# Reworking a nanobody against a Flavobacterium HMA domain

The target is an HMA domain-containing protein from Flavobacterium; such domains typically bind metal ions through a pair of cysteines.

Target sequence: MRTTIKRQIPVLQMGCASCANKIASKVQVLNGIVSAEVNYASAMLSLEFFPKIITLSEVQKAVQDAGYDLFIEEGANENKTLSSIQEEN

The binder is a nanobody, a single antibody domain that grips its target mainly through three loops, CDR1 to CDR3.

Starting nanobody: QVQLQESGGGLVQPGGSLRLSCAASGTTVEYNPMGWYRQAPGKERELVASIFVNGGTAYAESVEGRFTISRDNVKNTLYLQMNSLKPEDTAMYYCRDNFYYSWGQGTQVTVSS

Structure prediction before any mutation:
Amino acid sequence: MRTTIKRQIPVLQMGCASCANKIASKVQVLNGIVSAEVNYASAMLSLEFFPKIITLSEVQKAVQDAGYDLFIEEGANENKTLSSIQEEN
Amino acid sequence: QVQLQESGGGLVQPGGSLRLSCAASGTTVEYNPMGWYRQAPGKERELVASIFVNGGTAYAESVEGRFTISRDNVKNTLYLQMNSLKPEDTAMYYCRDNFYYSWGQGTQVTVSS
């Protein structure tokens, strides 16, 4: 059983470098998030989290409430994703 | 500039207890997610305990029930209470601010008969 999961997730609707900090700050305060960093140049959220505490859907909702979005593959936070997550390019 | 200074490490017998402290400046432990990590010789640094902004906590499976992370927001200090220590807990222990990616210098914990 893994304690935490690390993911790289594309960030959508991010139009400025200061937006990266806003998104990271919004995600970092969520219960279950170990760390969150948004790289503006790559438009990627680097996330480490406790899957028993928080799901990617909950992270996505927080980002959406801040006015942005995450690209999460269909079913990414369901069966296979939590038990056999693999980072694909 | 974030500065994190760990203390409280030492040599202790199996079954013993230690309390680690991490004095912070340039960051506010109340407002940022914080964590304790450790690195044993020949191993990668691993997460031991996290405290979330709302005060919730989570632990690595290997220490759950024995270790407790806490903070004192007035003193701006993070703590790790370590009970029922085992030889496998021997490591350099690091405090980390997970908002700024800042590390402390580490404090050595050695559990040995």

Residues are numbered sequentially along each chain, not by an antibody scheme. Every structure and binding outcome here is computed; none has been measured.

In the starting model, CDR2 sits at the centre. Binder F52 packs against target N31, G32, I33, F50 and I53, a largely apolar patch formed by loops. Around it, binder S50 and A58 touch target F50, V53 touches V29, and N54 touches N31. Binder P33, in CDR1, rests on target Q28. In CDR3, N98 packs on target V34 and S35 and hydrogen-bonds to the backbone of V34, F99 covers S25 and Q28, and Y101 lies against S35 and E37. Framework residue L47 adds packing on V34 and F50.

## 1. F52V + N54K + N98Y

Our model estimates that F52V + N54K + N98Y diminishes binding, so the parent sequence stays as it is. The mutations replace the central CDR2 aromatic, its neighbor over target N31, and the CDR3 asparagine bonded to the V34 backbone. The model finds no dependable pose for the variant, so its new contacts are unknown. Valine is smaller than phenylalanine and probably fills the apolar patch less well, but the three changes cannot be separated.

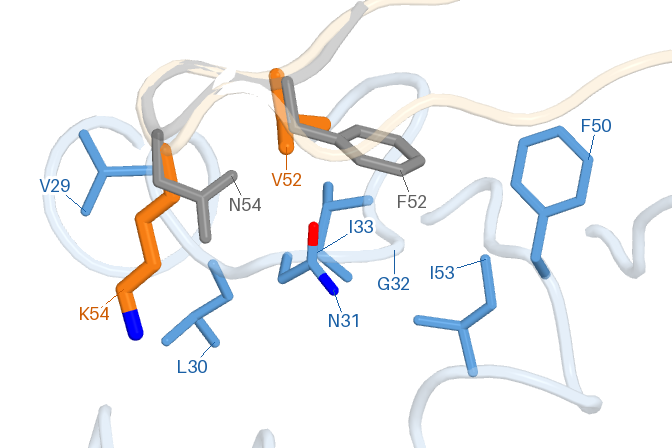
Binder mutations F52V and N54K laid onto the earlier pose, with the old side chains gray, the new ones orange, and target residues including N31, I33, F50 and I53 blue. The close-ups each come from a single predicted structure, whose polar contacts are dashed; only those that persist from model to model count as bonds in the text.

## 2. P33Y + F52Q + A58G

Following P33Y + F52Q + A58G, predicted binding to the target is reduced, and the parent sequence is kept. P33 sits on target Q28, F52 fills the central patch, and A58 packs on target F50. Again, no reliable pose emerges to show what replaces these contacts. Glutamine is polar where phenylalanine is greasy, a likely mismatch with target I33 and F50, though the other two mutations may contribute.

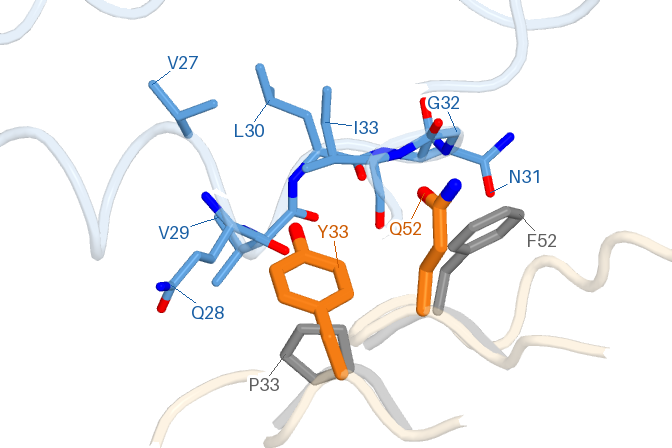
Binder mutations P33Y and F52Q laid onto the earlier pose, near target Q28, N31, G32 and I33.

## 3. F52W + A58G

It is F52W + A58G that is being evaluated, and the resulting binder is predicted to be tighter than the parent sequence, which it replaces. W52 keeps all of F52's packing, and its side chain adds hydrogen bonds to the backbone of target L30 and I33. G58 now only grazes F50 and I53. Elsewhere, N54 gains a hydrogen bond to target N31, while N98 loses its bond to the V34 backbone. The larger aromatic, able to hydrogen-bond as well as pack, plausibly helps, but the pair is untested separately.

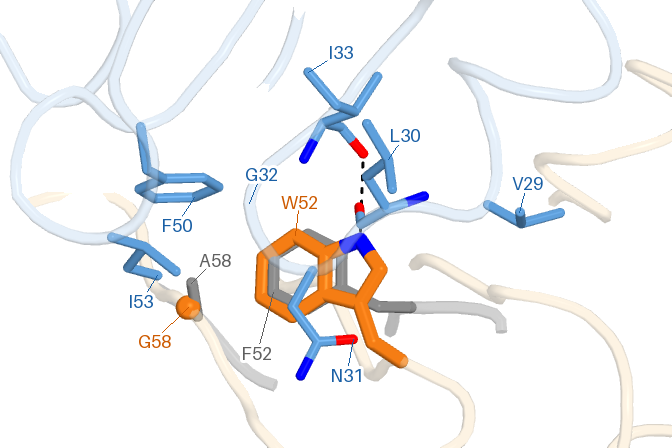
Binder mutations F52W and A58G near target L30, N31, G32, I33, F50 and I53.

## 4. P33I + W52F + Y100R

Introducing P33I + W52F + Y100R is predicted to raise binding to the target, and the triple mutant becomes the parent sequence. Binder I33 now packs on target I33 and V34, where P33 had touched V29. F52 returns to the central patch with the same packing but without tryptophan's hydrogen bonds. Position 100, in CDR3, has no steady contact before or after. Binder E61 also forms a salt bridge with target K52. Isoleucine's apolar side chain suits its new neighbors, which may account for part of the gain.

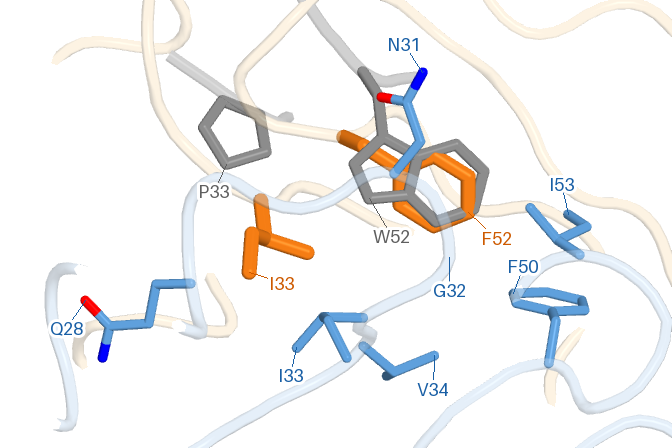
Binder mutations P33I and W52F near target Q28, I33, V34, F50 and I53.

## 5. S50M + F52T + G58T

The S50M + F52T + G58T variant is predicted to show much weaker binding than the parent sequence, which is retained. All three positions are in CDR2 and face target F50: S50 packs on it, F52 reaches it from the central patch, and G58 passes close by. The variant's pose is too uncertain to read. Threonine at 52 is small and lacks an aromatic ring, so it probably leaves the patch poorly covered; the bulkier residues at 50 and 58 could also matter.

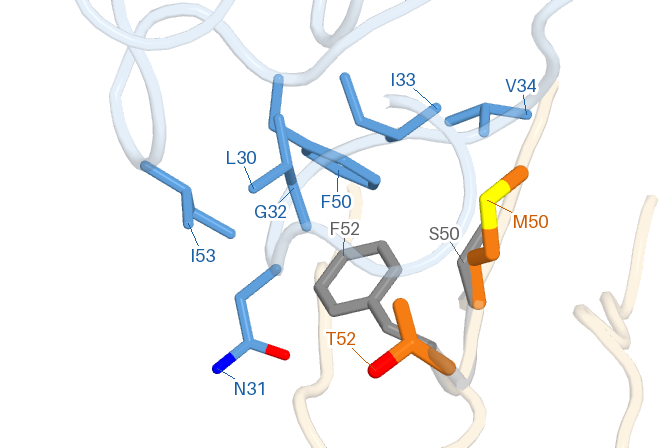
Binder mutations S50M and F52T laid onto the earlier pose, near target I33, V34, F50 and I53.

## 6. F99N

Our model estimates that F99N boosts binding, and the mutant becomes the parent sequence. F99 is a CDR3 residue packed on target Q28; N99 makes only slight contact there, while neighboring N98 regains packing on target V34. This mutation stands alone, so the predicted gain belongs to it. A polar side chain may simply suit the polar Q28 better than an aromatic one, even with less contact.

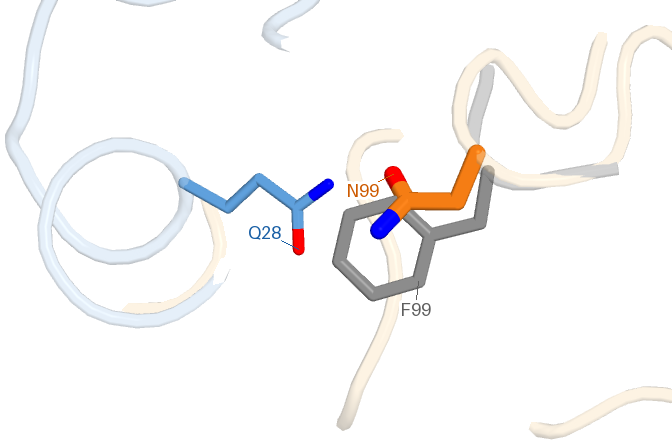
Binder mutation F99N near target Q28.

## 7. I33P + N99F + Y101P

Following I33P + N99F + Y101P, predicted binding is greatly reduced, and the parent sequence stands. In CDR1, I33 packs on target Q28, I33 and V34, but P33 only brushes Q28. In CDR3, F99 packs on Q28 again, and P101 loses the hydrogen bond that Y101 makes to target E37. Binder N54 also loses its bond to the V29 backbone. The loss of apolar packing at position 33 is a plausible contributor, not a proven cause.

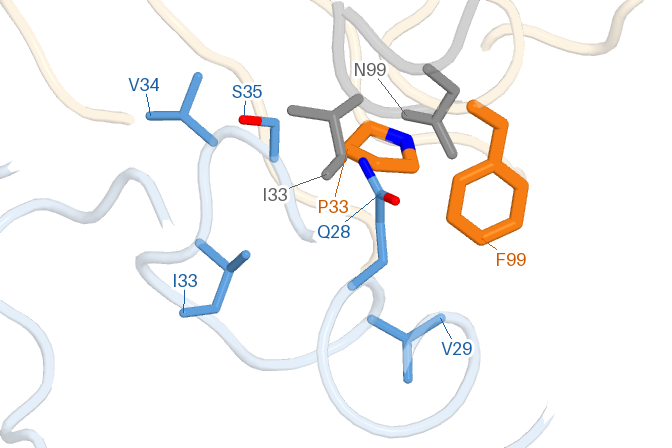
Binder mutations I33P and N99F near target Q28, V29, I33 and V34.

## 8. F52E + N54H + Y59H

It is F52E + N54H + Y59H that is being evaluated, and the resulting binder is predicted to be far looser than the parent sequence, which remains. F52 holds the central patch, N54 hydrogen-bonds to the backbone of target V29, and Y59 lies near T3 and F50. No trustworthy pose shows how the replacements sit. Glutamate brings a negative charge to a mostly apolar patch, the likeliest problem among the three.

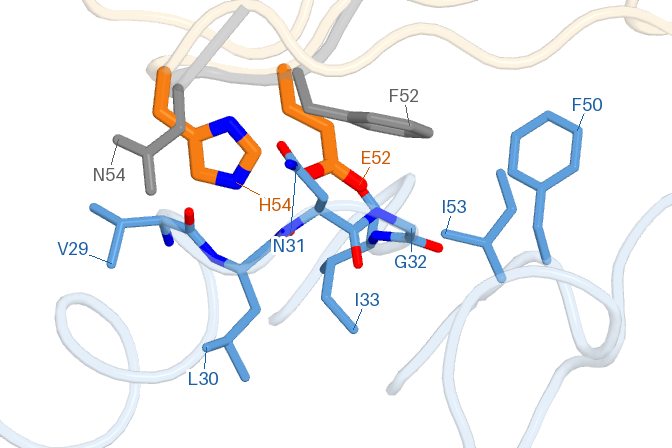
Binder mutations F52E and N54H laid onto the earlier pose, near target V29, N31, I33, F50 and I53.

## 9. S50K + F52L

Introducing S50K + F52L is predicted to lower binding to the target sharply, so the parent sequence is unchanged. S50 is a small residue against target F50, and F52 is its larger neighbor in the central patch. The model cannot place the variant with confidence. Leucine remains apolar but lacks the flat aromatic ring, while lysine puts a charge beside F50; either could hurt, and this pair does not say which.

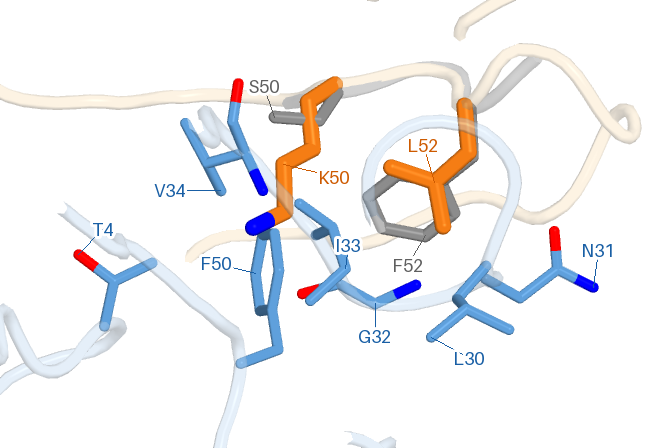
Binder mutations S50K and F52L laid onto the earlier pose, near target N31, I33, V34 and F50.

## 10. G56K + Y101F

The G56K + Y101F variant is expected to show far weaker binding than the parent sequence, which carries on. G56, in CDR2, passes close to target N31 with no side chain to offer. Y101, in CDR3, hydrogen-bonds to target E37, a bond phenylalanine cannot make through its side chain. The variant has no dependable pose, so the contacts do not settle the cause. Lysine's long, charged side chain may be hard to fit where glycine was.

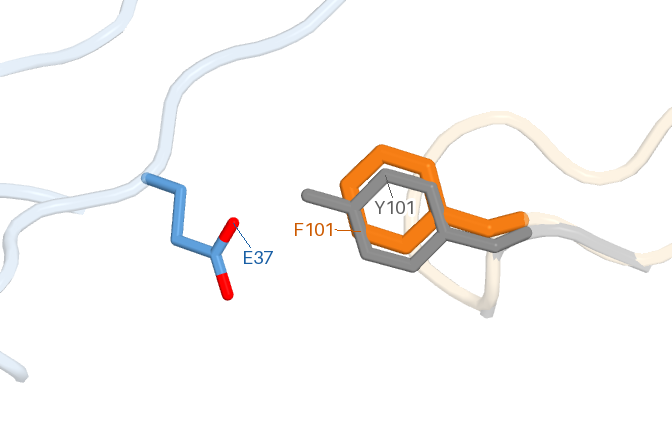
Binder mutation Y101F laid onto the earlier pose, near target E37.

## 11. G58A

Our model estimates that G58A strongly diminishes binding, and the parent sequence is kept. G58 lies in CDR2, skimming target F50 and I53. The mutation adds just one methyl group and is tested alone, so the predicted loss is its own. Space may be tight here in the current pose, but alanine packed on F50 in the starting design, and with no reliable new pose the size of the drop is unexplained.

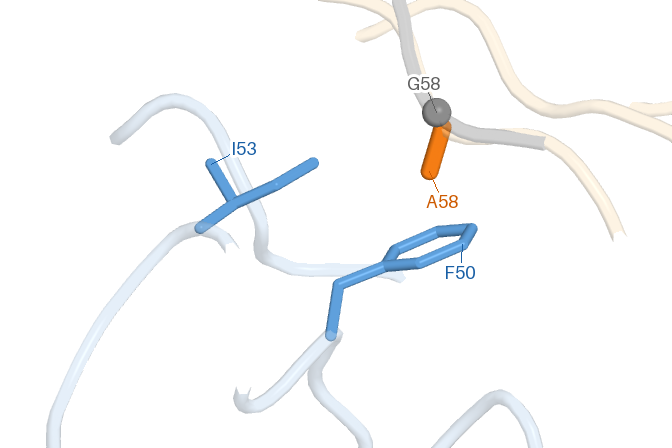
Binder mutation G58A laid onto the earlier pose, near target F50 and I53.

## 12. G56A + T57V + Y101S

Following G56A + T57V + Y101S, predicted binding is greatly reduced, and the parent sequence stays. This variant does have a readable pose. A56 gains packing on target I53, V57 stays at its margin as T57 did, and S101 loses the hydrogen bond to E37. Binder I33 shifts onto target V29, giving up Q28, I33 and V34. That lost apolar packing may contribute, though no single mutation can be blamed.

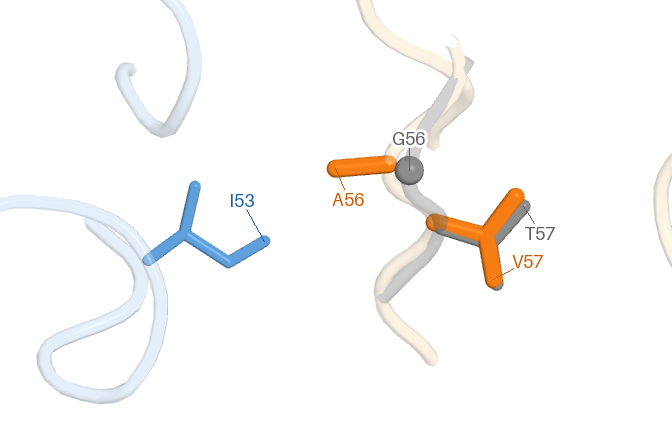
Binder mutations G56A and T57V near target I53, with the old binder laid onto the new pose.

## 13. F52H + G55D + Y59R

It is F52H + G55D + Y59R that is being evaluated, and the resulting binder is predicted to be far looser than the parent sequence, which is retained. F52 fills the central patch, G55 passes near target N31, and Y59 sits near T3 and F50. The new arrangement cannot be modelled confidently. Histidine keeps a ring but is more polar than phenylalanine, a probable handicap here; the added charges at 55 and 59 may matter too.

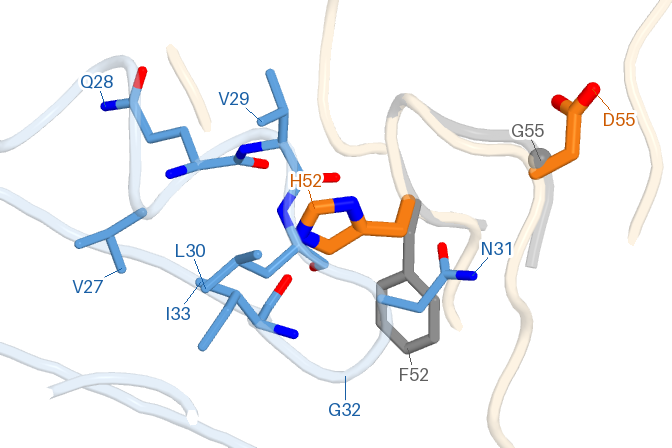
Binder mutations F52H and G55D laid onto the earlier pose, near target Q28, V29, N31, G32 and I33.

## 14. G56A + G58S

Introducing G56A + G58S is predicted to lower binding to the target markedly, leaving the parent sequence in place. Both CDR2 glycines run close to the target, G56 by N31 and G58 by F50 and I53. Without a firm pose, the replacement contacts are unknown. Both mutations add a side chain where there was none, so crowding is a reasonable suspicion, with the two effects inseparable.

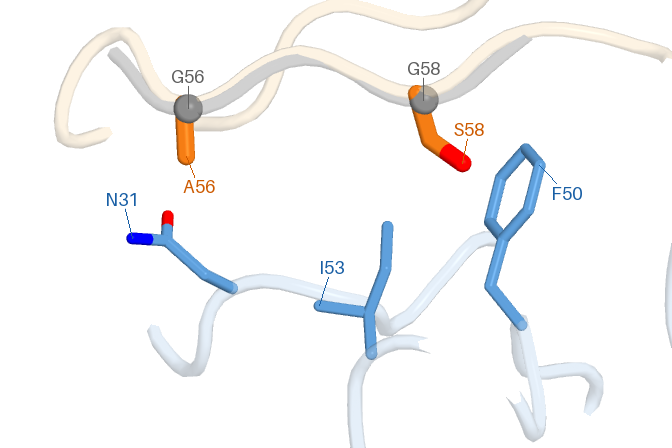
Binder mutations G56A and G58S laid onto the earlier pose, near target N31, F50 and I53.

## 15. N54Y + Y101G

The N54Y + Y101G variant is predicted to show stronger binding than the parent sequence, and takes its place. In CDR2, N54's hydrogen bond to the V29 backbone gives way to Y54 packing on V29. In CDR3, G101 drops the bond to target E37. Framework L47 regains packing on V34. The large aromatic at 54 plausibly suits apolar V29, but the contribution of G101 is not isolated.

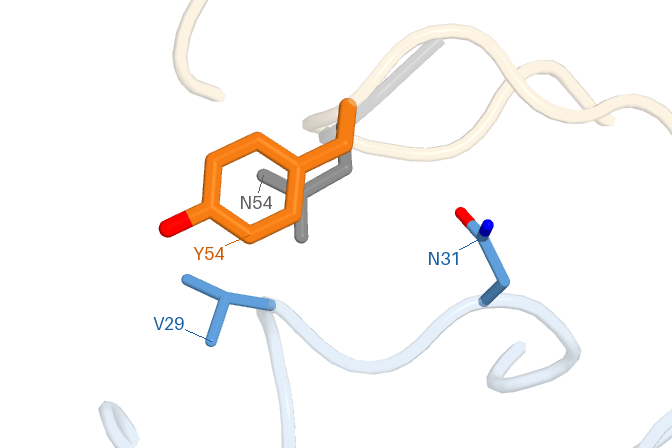
Binder mutation N54Y near target V29 and N31.

## 16. V53P + N99F

Our model estimates that V53P + N99F strongly diminishes binding, so the parent sequence is unchanged. V53, in CDR2, packs on target V29, and N99, in CDR3, packs on Q28. The variant yields no pose worth interpreting. Proline restricts the backbone and may disturb the loop, while F99 restores an aromatic against polar Q28; their shares cannot be divided.

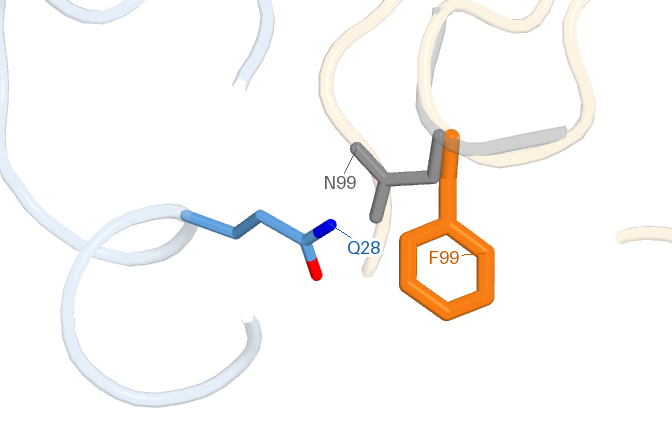
Binder mutation N99F laid onto the earlier pose, near target Q28.

## The final design and what this target wants

The best design is the N54Y + Y101G variant from round 15, predicted to bind far better than the starting nanobody.

Final nanobody: QVQLQESGGGLVQPGGSLRLSCAASGTTVEYNIMGWYRQAPGKERELVASIFVYGGTGYAESVEGRFTISRDNVKNTLYLQMNSLKPEDTAMYYCRDNNRGSWGQGTQVTVSS

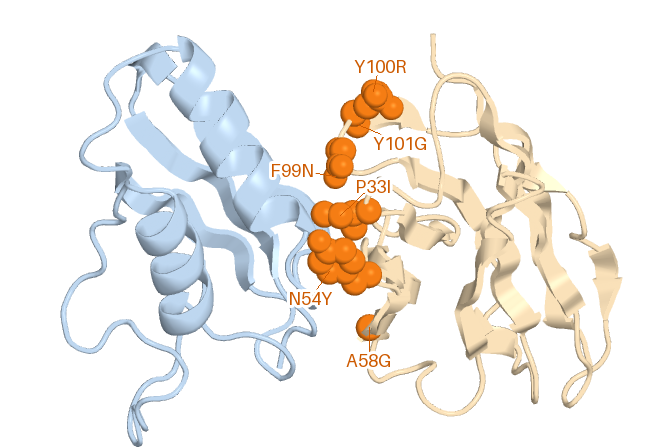
The whole final complex, with the target pale blue, the binder pale orange, and side chains that differ from the start shown as orange spheres.

The predictions favor a large aromatic at binder position 52, set into the patch of target N31, G32, I33, F50 and I53. Phenylalanine and tryptophan both serve; valine, leucine, threonine, glutamine, glutamate and histidine all appear in losing variants, though always with other mutations.

Around that anchor, small residues look safest. Glycine at 58 is the best supported in the later designs, since G58A alone is predicted to be costly. Glycine at 56 and serine at 50 are also worth keeping, on less direct evidence.

At the edges, an apolar isoleucine at 33 suits target I33 and V34, and tyrosine at 54 with valine at 53 covers V29. Asparagine is favored at 99, beside Q28, on the strength of a single mutation. N98 is worth keeping for its bond to the V34 backbone, and E61 for its salt bridge with K52. The Y101 bond to E37 seems dispensable, since G101 appears in the best design, while the value of R100 remains unresolved.

What to avoid, by these predictions, is polarity or charge in the central patch, and added bulk at the CDR2 glycines.